# Mutations at the interface of a nanobody and a DUF370 protein

The target is a DUF370 domain-containing protein from Bacillaceae. Its site consists of largely hydrophobic strands bordered by loops and helices.

Target sequence: MYIHIGEDHMVRASEIIAIIDKDSAVVPETGKSINLSKGSFKSVVITEKNVYLSPLASSTLKKRSYKGKQDY

Starting nanobody: EVQLVESGGGLVQPGGSLTLSCAASGFISSIKGAAWYRQAPGKKRELVAGIFPRDVTLYADSVKGRFTISRDNAKNSVYLQMNSLRAEDTAVYYCAASNKPGLFSEDGIDYWGQGTLVTVSS

The two are predicted to dock like this:
């Protein structure tokens, strides 16, 4: 099942390791994040391979992940 | 199976520093994330800090700027550097790890250490 995490990006729900509110997260500059927002982001989505900066709130993404439903 | 052993707890004065260590053994290649939790007497266990792939970290507001989580993959260890300690940091500190795909949460923790006591007192 895929979850929309902003822009054109979808990730498998099973690949998501953590969804962290922007204000709680520290993303190292060397970590090479993928920014999916045009300006400010609201959450950080972590998979084994990638770190995404999402324009969607962490609470929204967590609800999508817990329910296991594809949103969109 | 994974076993987690904490060390480094003790008695320290306010304003002092302490480093907690968590050594992992067993089938550790499956671990997806690790964290430190703490529980003070009469309070609920709370997340202190977490570390995830690509060294993304998170911190509880109460410890931000004072505590630093890190890891050494070669030693299969996770550390918590605690600086500027306060009386309210007094608690049993637990190392926690998850080896399942999916969201890292307290309910999703697969392995807990036994805990190490940190006491901040003058």
């Amino acid at each position: 099942m895929y979850i929309h995490i902003g822009e054109d990006h979808m990730v498998r729900a099973s690949e998501i390791i953590a969804i962290i509110d922007k204000d709680s997260a520290v993303v190292p500059e060397t970590g090479k994040s993928i920014n999916l927002s045009k300006g400010s982001f609201k959450s950080v989505v972590i998979t084994e391979k990638n770190v995404y900066l999402s324009p969607l709130a962490s609470s929204t993404l967590k609800k999508r992940s817990y329910k296991g439903k594809q949103d969109y | 199976e994974v076993q987690l052993v904490e060390s480094g707890g003790g008695l320290v004065q306010p304003g002092g520093s302490l480093t907690l260590s968590c050594a992992a053994s067993g089938f550790i290649s499956s671990i997806k994330g690790a964290a430190w939790y703490r529980q003070a007497p009469g309070k609920k266990r709370e997340l202190v800090a977490g570390i995830f792939p690509r060294d993304v970290t998170l911190y509880a507001d109460s410890v931000k700027g004072r505590f630093t989580i890190s890891r050494d993959n070669a030693k299969n260890s996770v550390y918590l550097q605690m600086n500027s300690l306060r009386a309210e940091d007094t608690a049993v500190y637990y190392c926690a790890a998850s080896n399942k795909p999916g969201l890292f949460s307290e309910d999703g923790i697969d392995y807990w250490g036994q805990g190490t006591l940190v006491t901040v007192s003058s």

None of these binders has been made or assayed; all structures and binding effects are predictions. Numbering is sequential along each chain, and residues are the binder's unless assigned to the target.

Initially, Phe52 in CDR2 rests against target Ala18, Ile20 and Ile46, while Thr57 and Tyr59 form backbone hydrogen bonds with target Val26 and Ser24. CDR3 residues 102 to 104 follow target Ile16 to Ile19, and Lys32 in CDR1 forms a salt bridge with target Glu48.

## Phe58, Phe59 and Ala102

The first step examines phenylalanine in place of both Leu58 and Tyr59, with alanine in place of Gly102. Predicted binding is essentially unaffected, and the starting design remains the parent, the best so far. Phe58 adds contact with target Ser24, Phe59 keeps the tyrosine's contacts, and Ala102 loses a backbone bond to target Ile16. Gain and loss may cancel.

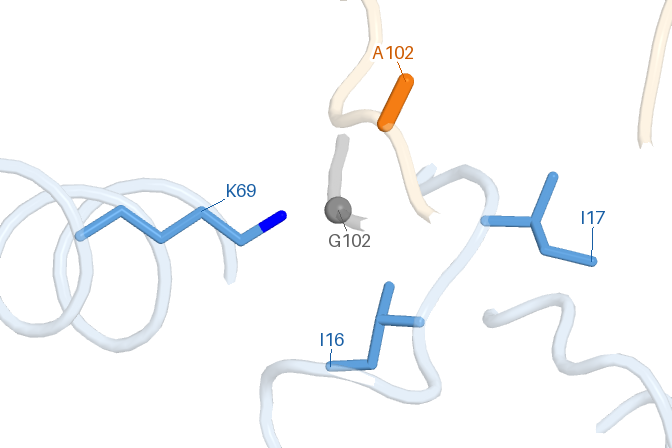
Alanine in place of Gly102 (old side chain gray, new orange), with target Ile16, Ile17 and Lys69 in blue. Throughout, dashed lines are the polar contacts of just the one model drawn; the text counts only contacts that most of the models share.

## Ser54, Leu56 and Phe59

The variant with serine in place of Arg54, leucine in place of Val56 and phenylalanine in place of Tyr59 is a far weaker predicted binder than the parent. No reliable pose emerges. Losing Arg54's hydrogen bond to the target Lys49 backbone, or crowding Val56's hydrophobic site, could be responsible.

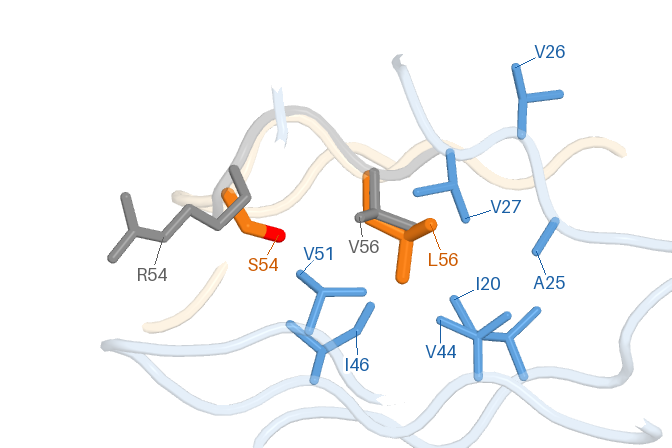
Ser54 and Leu56, with target Val27, Ile46 and Val51.

## Arg57 and Leu102

With arginine in place of Thr57 and leucine in place of Gly102, the design is predicted to bind more strongly and becomes the parent. Arg57 keeps the backbone bond to target Val26. Position 102 switches its backbone bond from target Ile16 to Ile17, which Phe104 releases. Neither mutation can be credited alone.

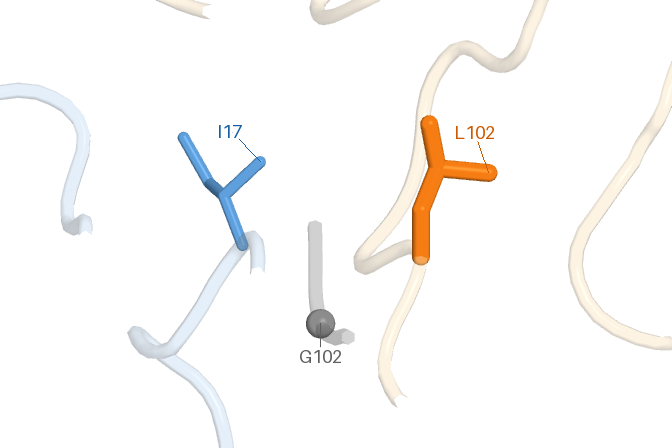
Leucine in place of Gly102, with target Ile17.

## His59 and Lys102

The computed consequence of histidine in place of Tyr59 and lysine in place of Leu102 is weakened binding. His59 retains its backbone bond but no longer lies against target Val26, while Lys102 exchanges the bond to target Ile17 for contact with target Tyr66. Either loss may matter.

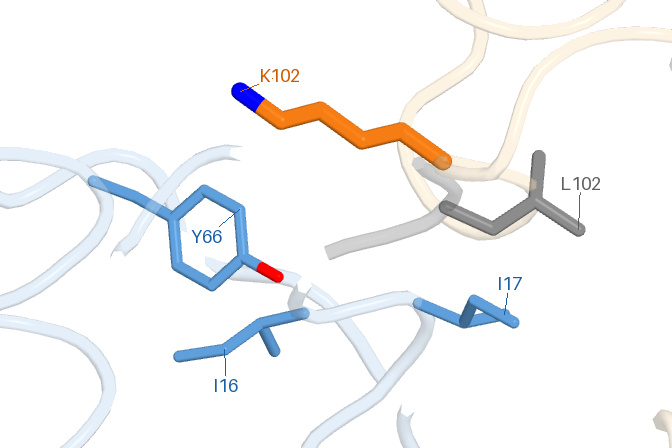
Lysine in place of Leu102, with target Ile16, Ile17 and Tyr66.

## Glu32 and Val103

If the binder takes glutamate in place of Lys32 and valine in place of Leu103, its engagement is expected to be impaired. Glu32 touches target Ile17 but forfeits the salt bridge to target Glu48, whose charge it now shares. The shorter Val103 leaves target Ile16, offering another possible cause.

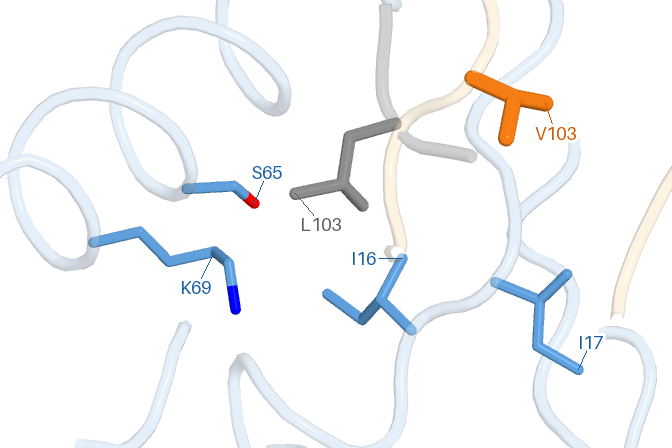
Valine in place of Leu103, with target Ile16 and Ile17.

## Ile58 and Ile103

With isoleucine in place of both Leu58 and Leu103, predicted affinity decreases. Ile58 still meets target Ile20 and Ser24, whereas Ile103 loses target Ile16 and only grazes target Ile17.

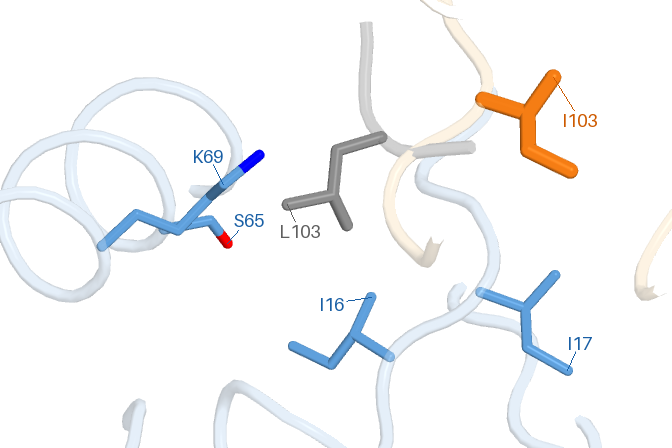
Isoleucine in place of Leu103, with target Ile16 and Ile17.

## Glu58

Here glutamate in place of Leu58 is examined. Modelled binding is enhanced, and the mutation is carried forward. Glu58 stays against target Ile20 and gives up target Ser24, which does not explain the gain. Its methylenes may cover the isoleucine while its carboxylate remains solvated.

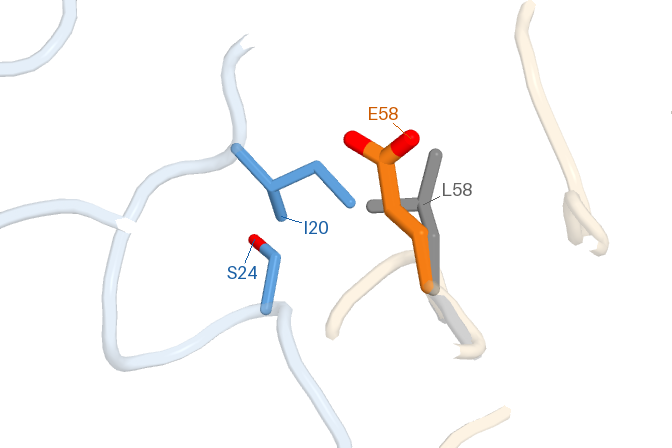
Glutamate in place of Leu58, with target Ile20 and Ser24.

## Ile103

The variant with isoleucine in place of Leu103 is much like the parent in predicted binding and is not retained. In this parent, Leu103 only brushes target Lys62, Ser65 and Lys69. Ile103 gains packing and a backbone bond with target Ile17, without evident benefit.

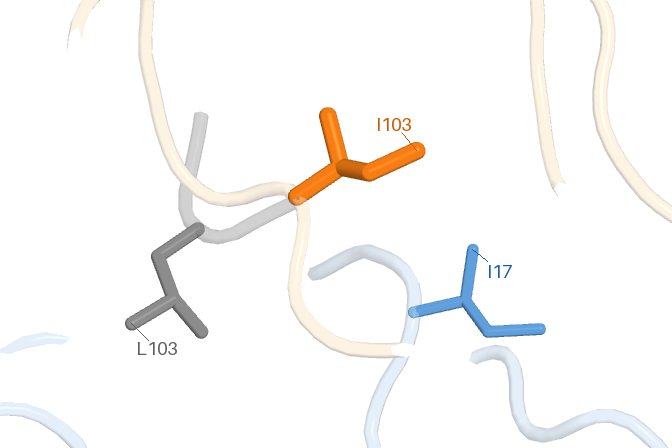
Isoleucine in place of Leu103, with target Ile17.

## Trp56

With tryptophan in place of Val56, the design is expected to bind less strongly. The indole keeps target Ile46 and Val51 and reaches target Val27, Pro28 and Val44. However, Pro53, Arg54 and Asp55 each lose a packing contact, suggesting that its bulk displaces the loop, although Arg54 gains hydrogen bonds.

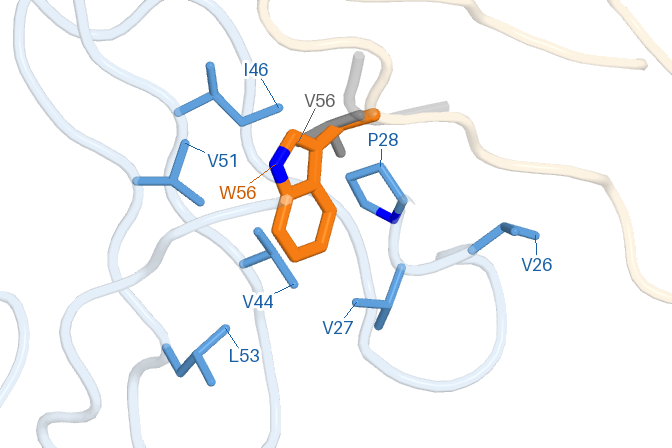
Tryptophan in place of Val56, with target Val27, Pro28, Val44, Ile46 and Val51.

## Gly102 and Ser104

The predicted consequence of glycine in place of Leu102 and serine in place of Phe104 is roughly preserved binding, so the parent stands. Gly102 maintains the backbone bond to target Ile17, while Ser104 largely loses the ring's contacts with target Ala18, Ile19 and Lys62. Neither large side chain appears essential here.

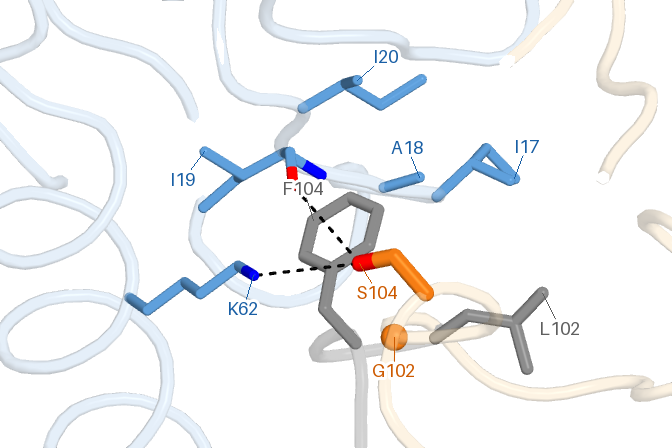
Gly102 and Ser104, with target Ile17, Ala18, Ile19 and Lys62.

## Ala33, Gly102 and Tyr103

If the binder takes alanine in place of Gly33, glycine in place of Leu102 and tyrosine in place of Leu103, its modelled engagement is enhanced. This variant becomes the parent.

Unlike the loosely placed leucine, Tyr103 lies across target Ile16, Ile17, Ala18 and Ile19 and hydrogen-bonds to the backbone of the last. Phe104 recovers the backbone bond to target Ile17 from position 102, while Ala33 and Gly102 make only glancing contact. A broad ring plausibly suits this nonpolar stretch, though its contribution is not isolated.

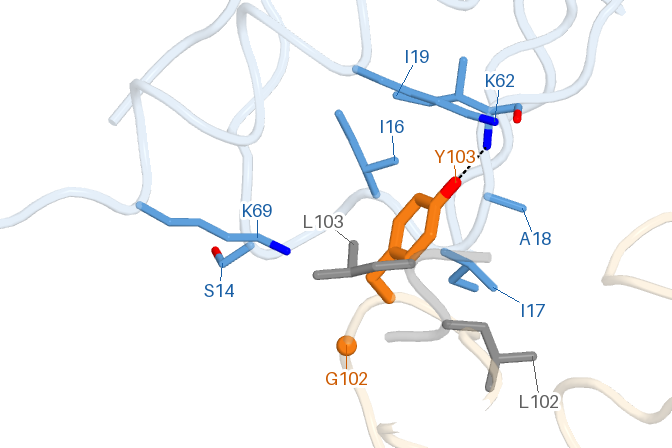
Gly102 and Tyr103, with target Ile16 to Ile19.

## Glu57 and Leu104

With glutamate in place of Arg57 and leucine in place of Phe104, affinity is predicted to decrease. Glu57 preserves the backbone bond to target Val26, but Leu104 loses that to target Ile17, and Tyr103 its bond to target Ile19. Loosening of CDR3 or the charge reversal could be the cause.

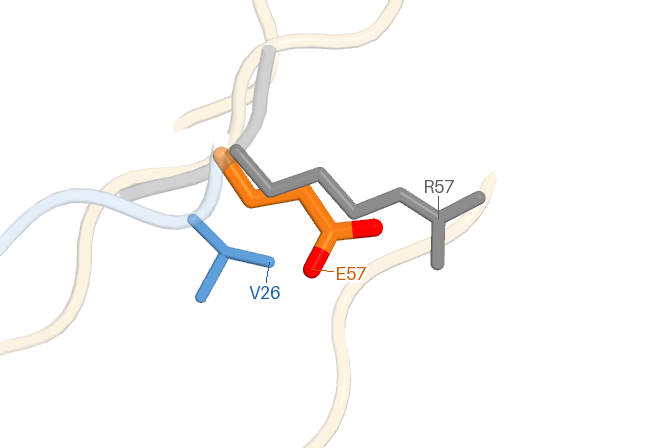
Glutamate in place of Arg57, with target Val26.

## Arg52

This step examines arginine in place of Phe52. Predicted binding is greatly diminished, and the binder cannot be placed with confidence. The nonpolar patch of target Ala18, Ile20 and Ile46, previously under the ring, presumably offers no compensation for burying a charge.

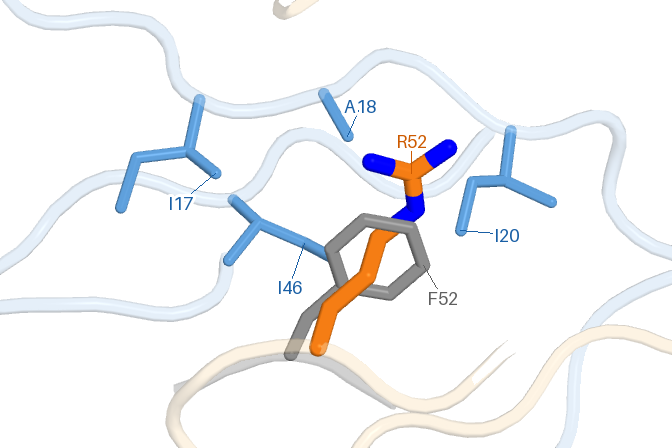
Arginine in place of Phe52, with target Ala18, Ile20 and Ile46.

## Val52, Ile59 and Arg103

The variant with valine in place of Phe52, isoleucine in place of Tyr59 and arginine in place of Tyr103 is a far weaker binder in the model. Val52 reaches only target Ile46, Ile59 loses target Val26, and Arg103 merely skims target Ile17. Removing these rings together probably strips away much of the hydrophobic packing.

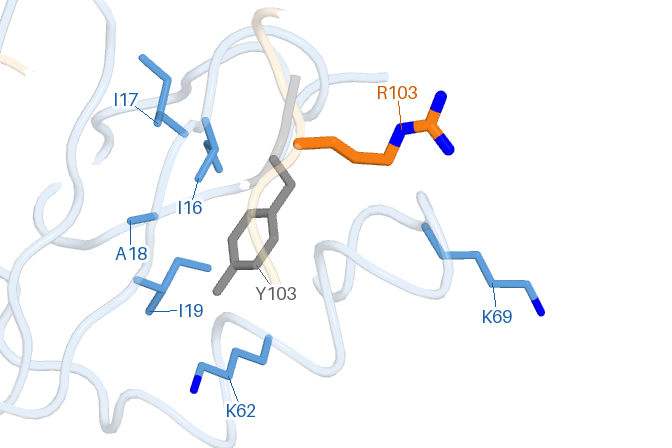
Arginine in place of Tyr103, with target Ile16 to Ile19.

## Lys52 and Ile102

With lysine in place of Phe52 and isoleucine in place of Gly102, the design is predicted to bind far less strongly. There is no dependable pose to interpret, but replacing the ring with a charge is again a likely cause.

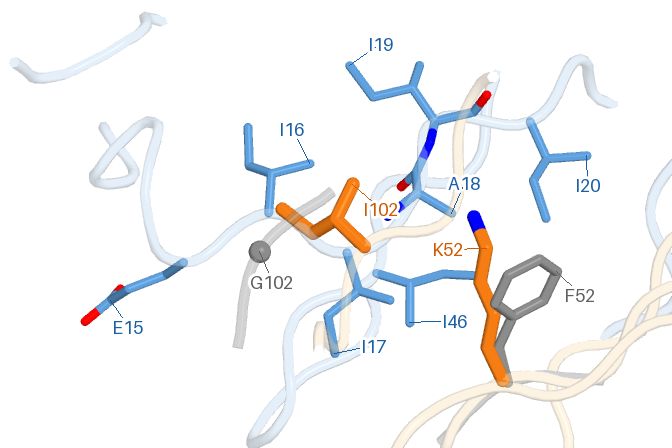
Lys52 and Ile102, with target Ile16 to Ile20 and Ile46.

## Ile52

The computed consequence of isoleucine in place of Phe52 is greatly weakened binding. Ile52 still touches target Ala18, Ile20 and Ile46, yet Pro53 loses target Ile46 and Tyr103 loses target Ile17 and Ala18. Hydrophobicity alone thus seems insufficient; the flat ring may also help seat these other residues.

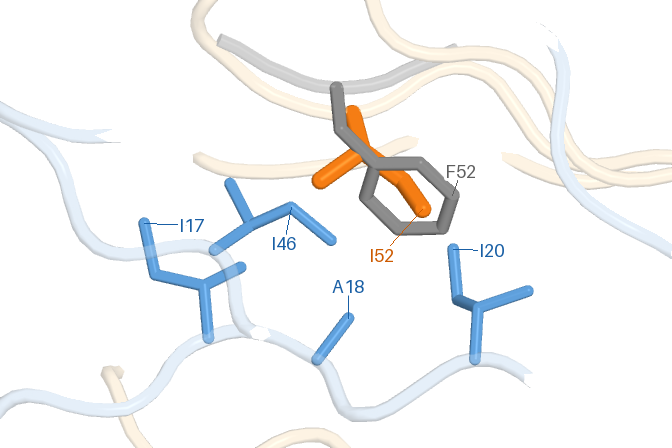
Isoleucine in place of Phe52, with target Ala18, Ile20 and Ile46.

## Ala33, Arg57, Glu58 and Tyr103 together

The best design carries these four mutations, with position 102 returned to glycine. It is predicted to bind far better than the starting nanobody, and its interface is modelled with moderate confidence.

Final sequence: EVQLVESGGGLVQPGGSLTLSCAASGFISSIKAAAWYRQAPGKKRELVAGIFPRDVREYADSVKGRFTISRDNAKNSVYLQMNSLRAEDTAVYYCAASNKPGYFSEDGIDYWGQGTLVTVSS

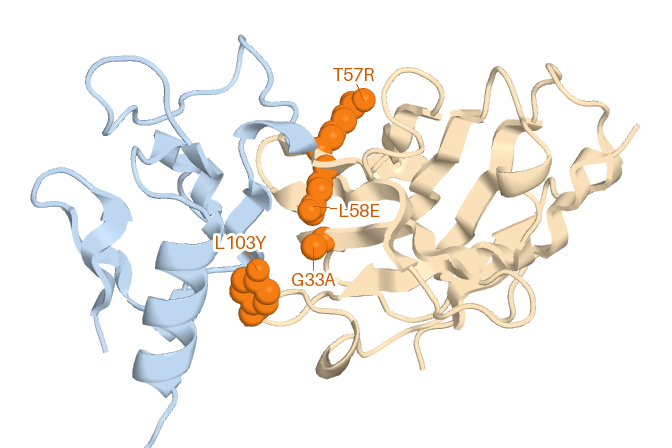
The final complex, with the target pale blue, the binder pale orange and the mutated side chains as orange spheres.

The predictions favor aromatic cover of the target's hydrophobic strands: phenylalanine at 52 above all and, less certainly, tyrosine at 103. Around these, they favor compact valine at 56, glutamate over leucine at 58, and backbone hydrogen bonds from 57, 59 and 104. Combined mutations give more tentative support to Lys32 opposite target Glu48, arginines at 54 and 57, and a six-membered aromatic ring at 59. The predictions disfavor charged or aliphatic replacements at 52 and tryptophan at 56, where added contacts come at the expense of neighboring packing.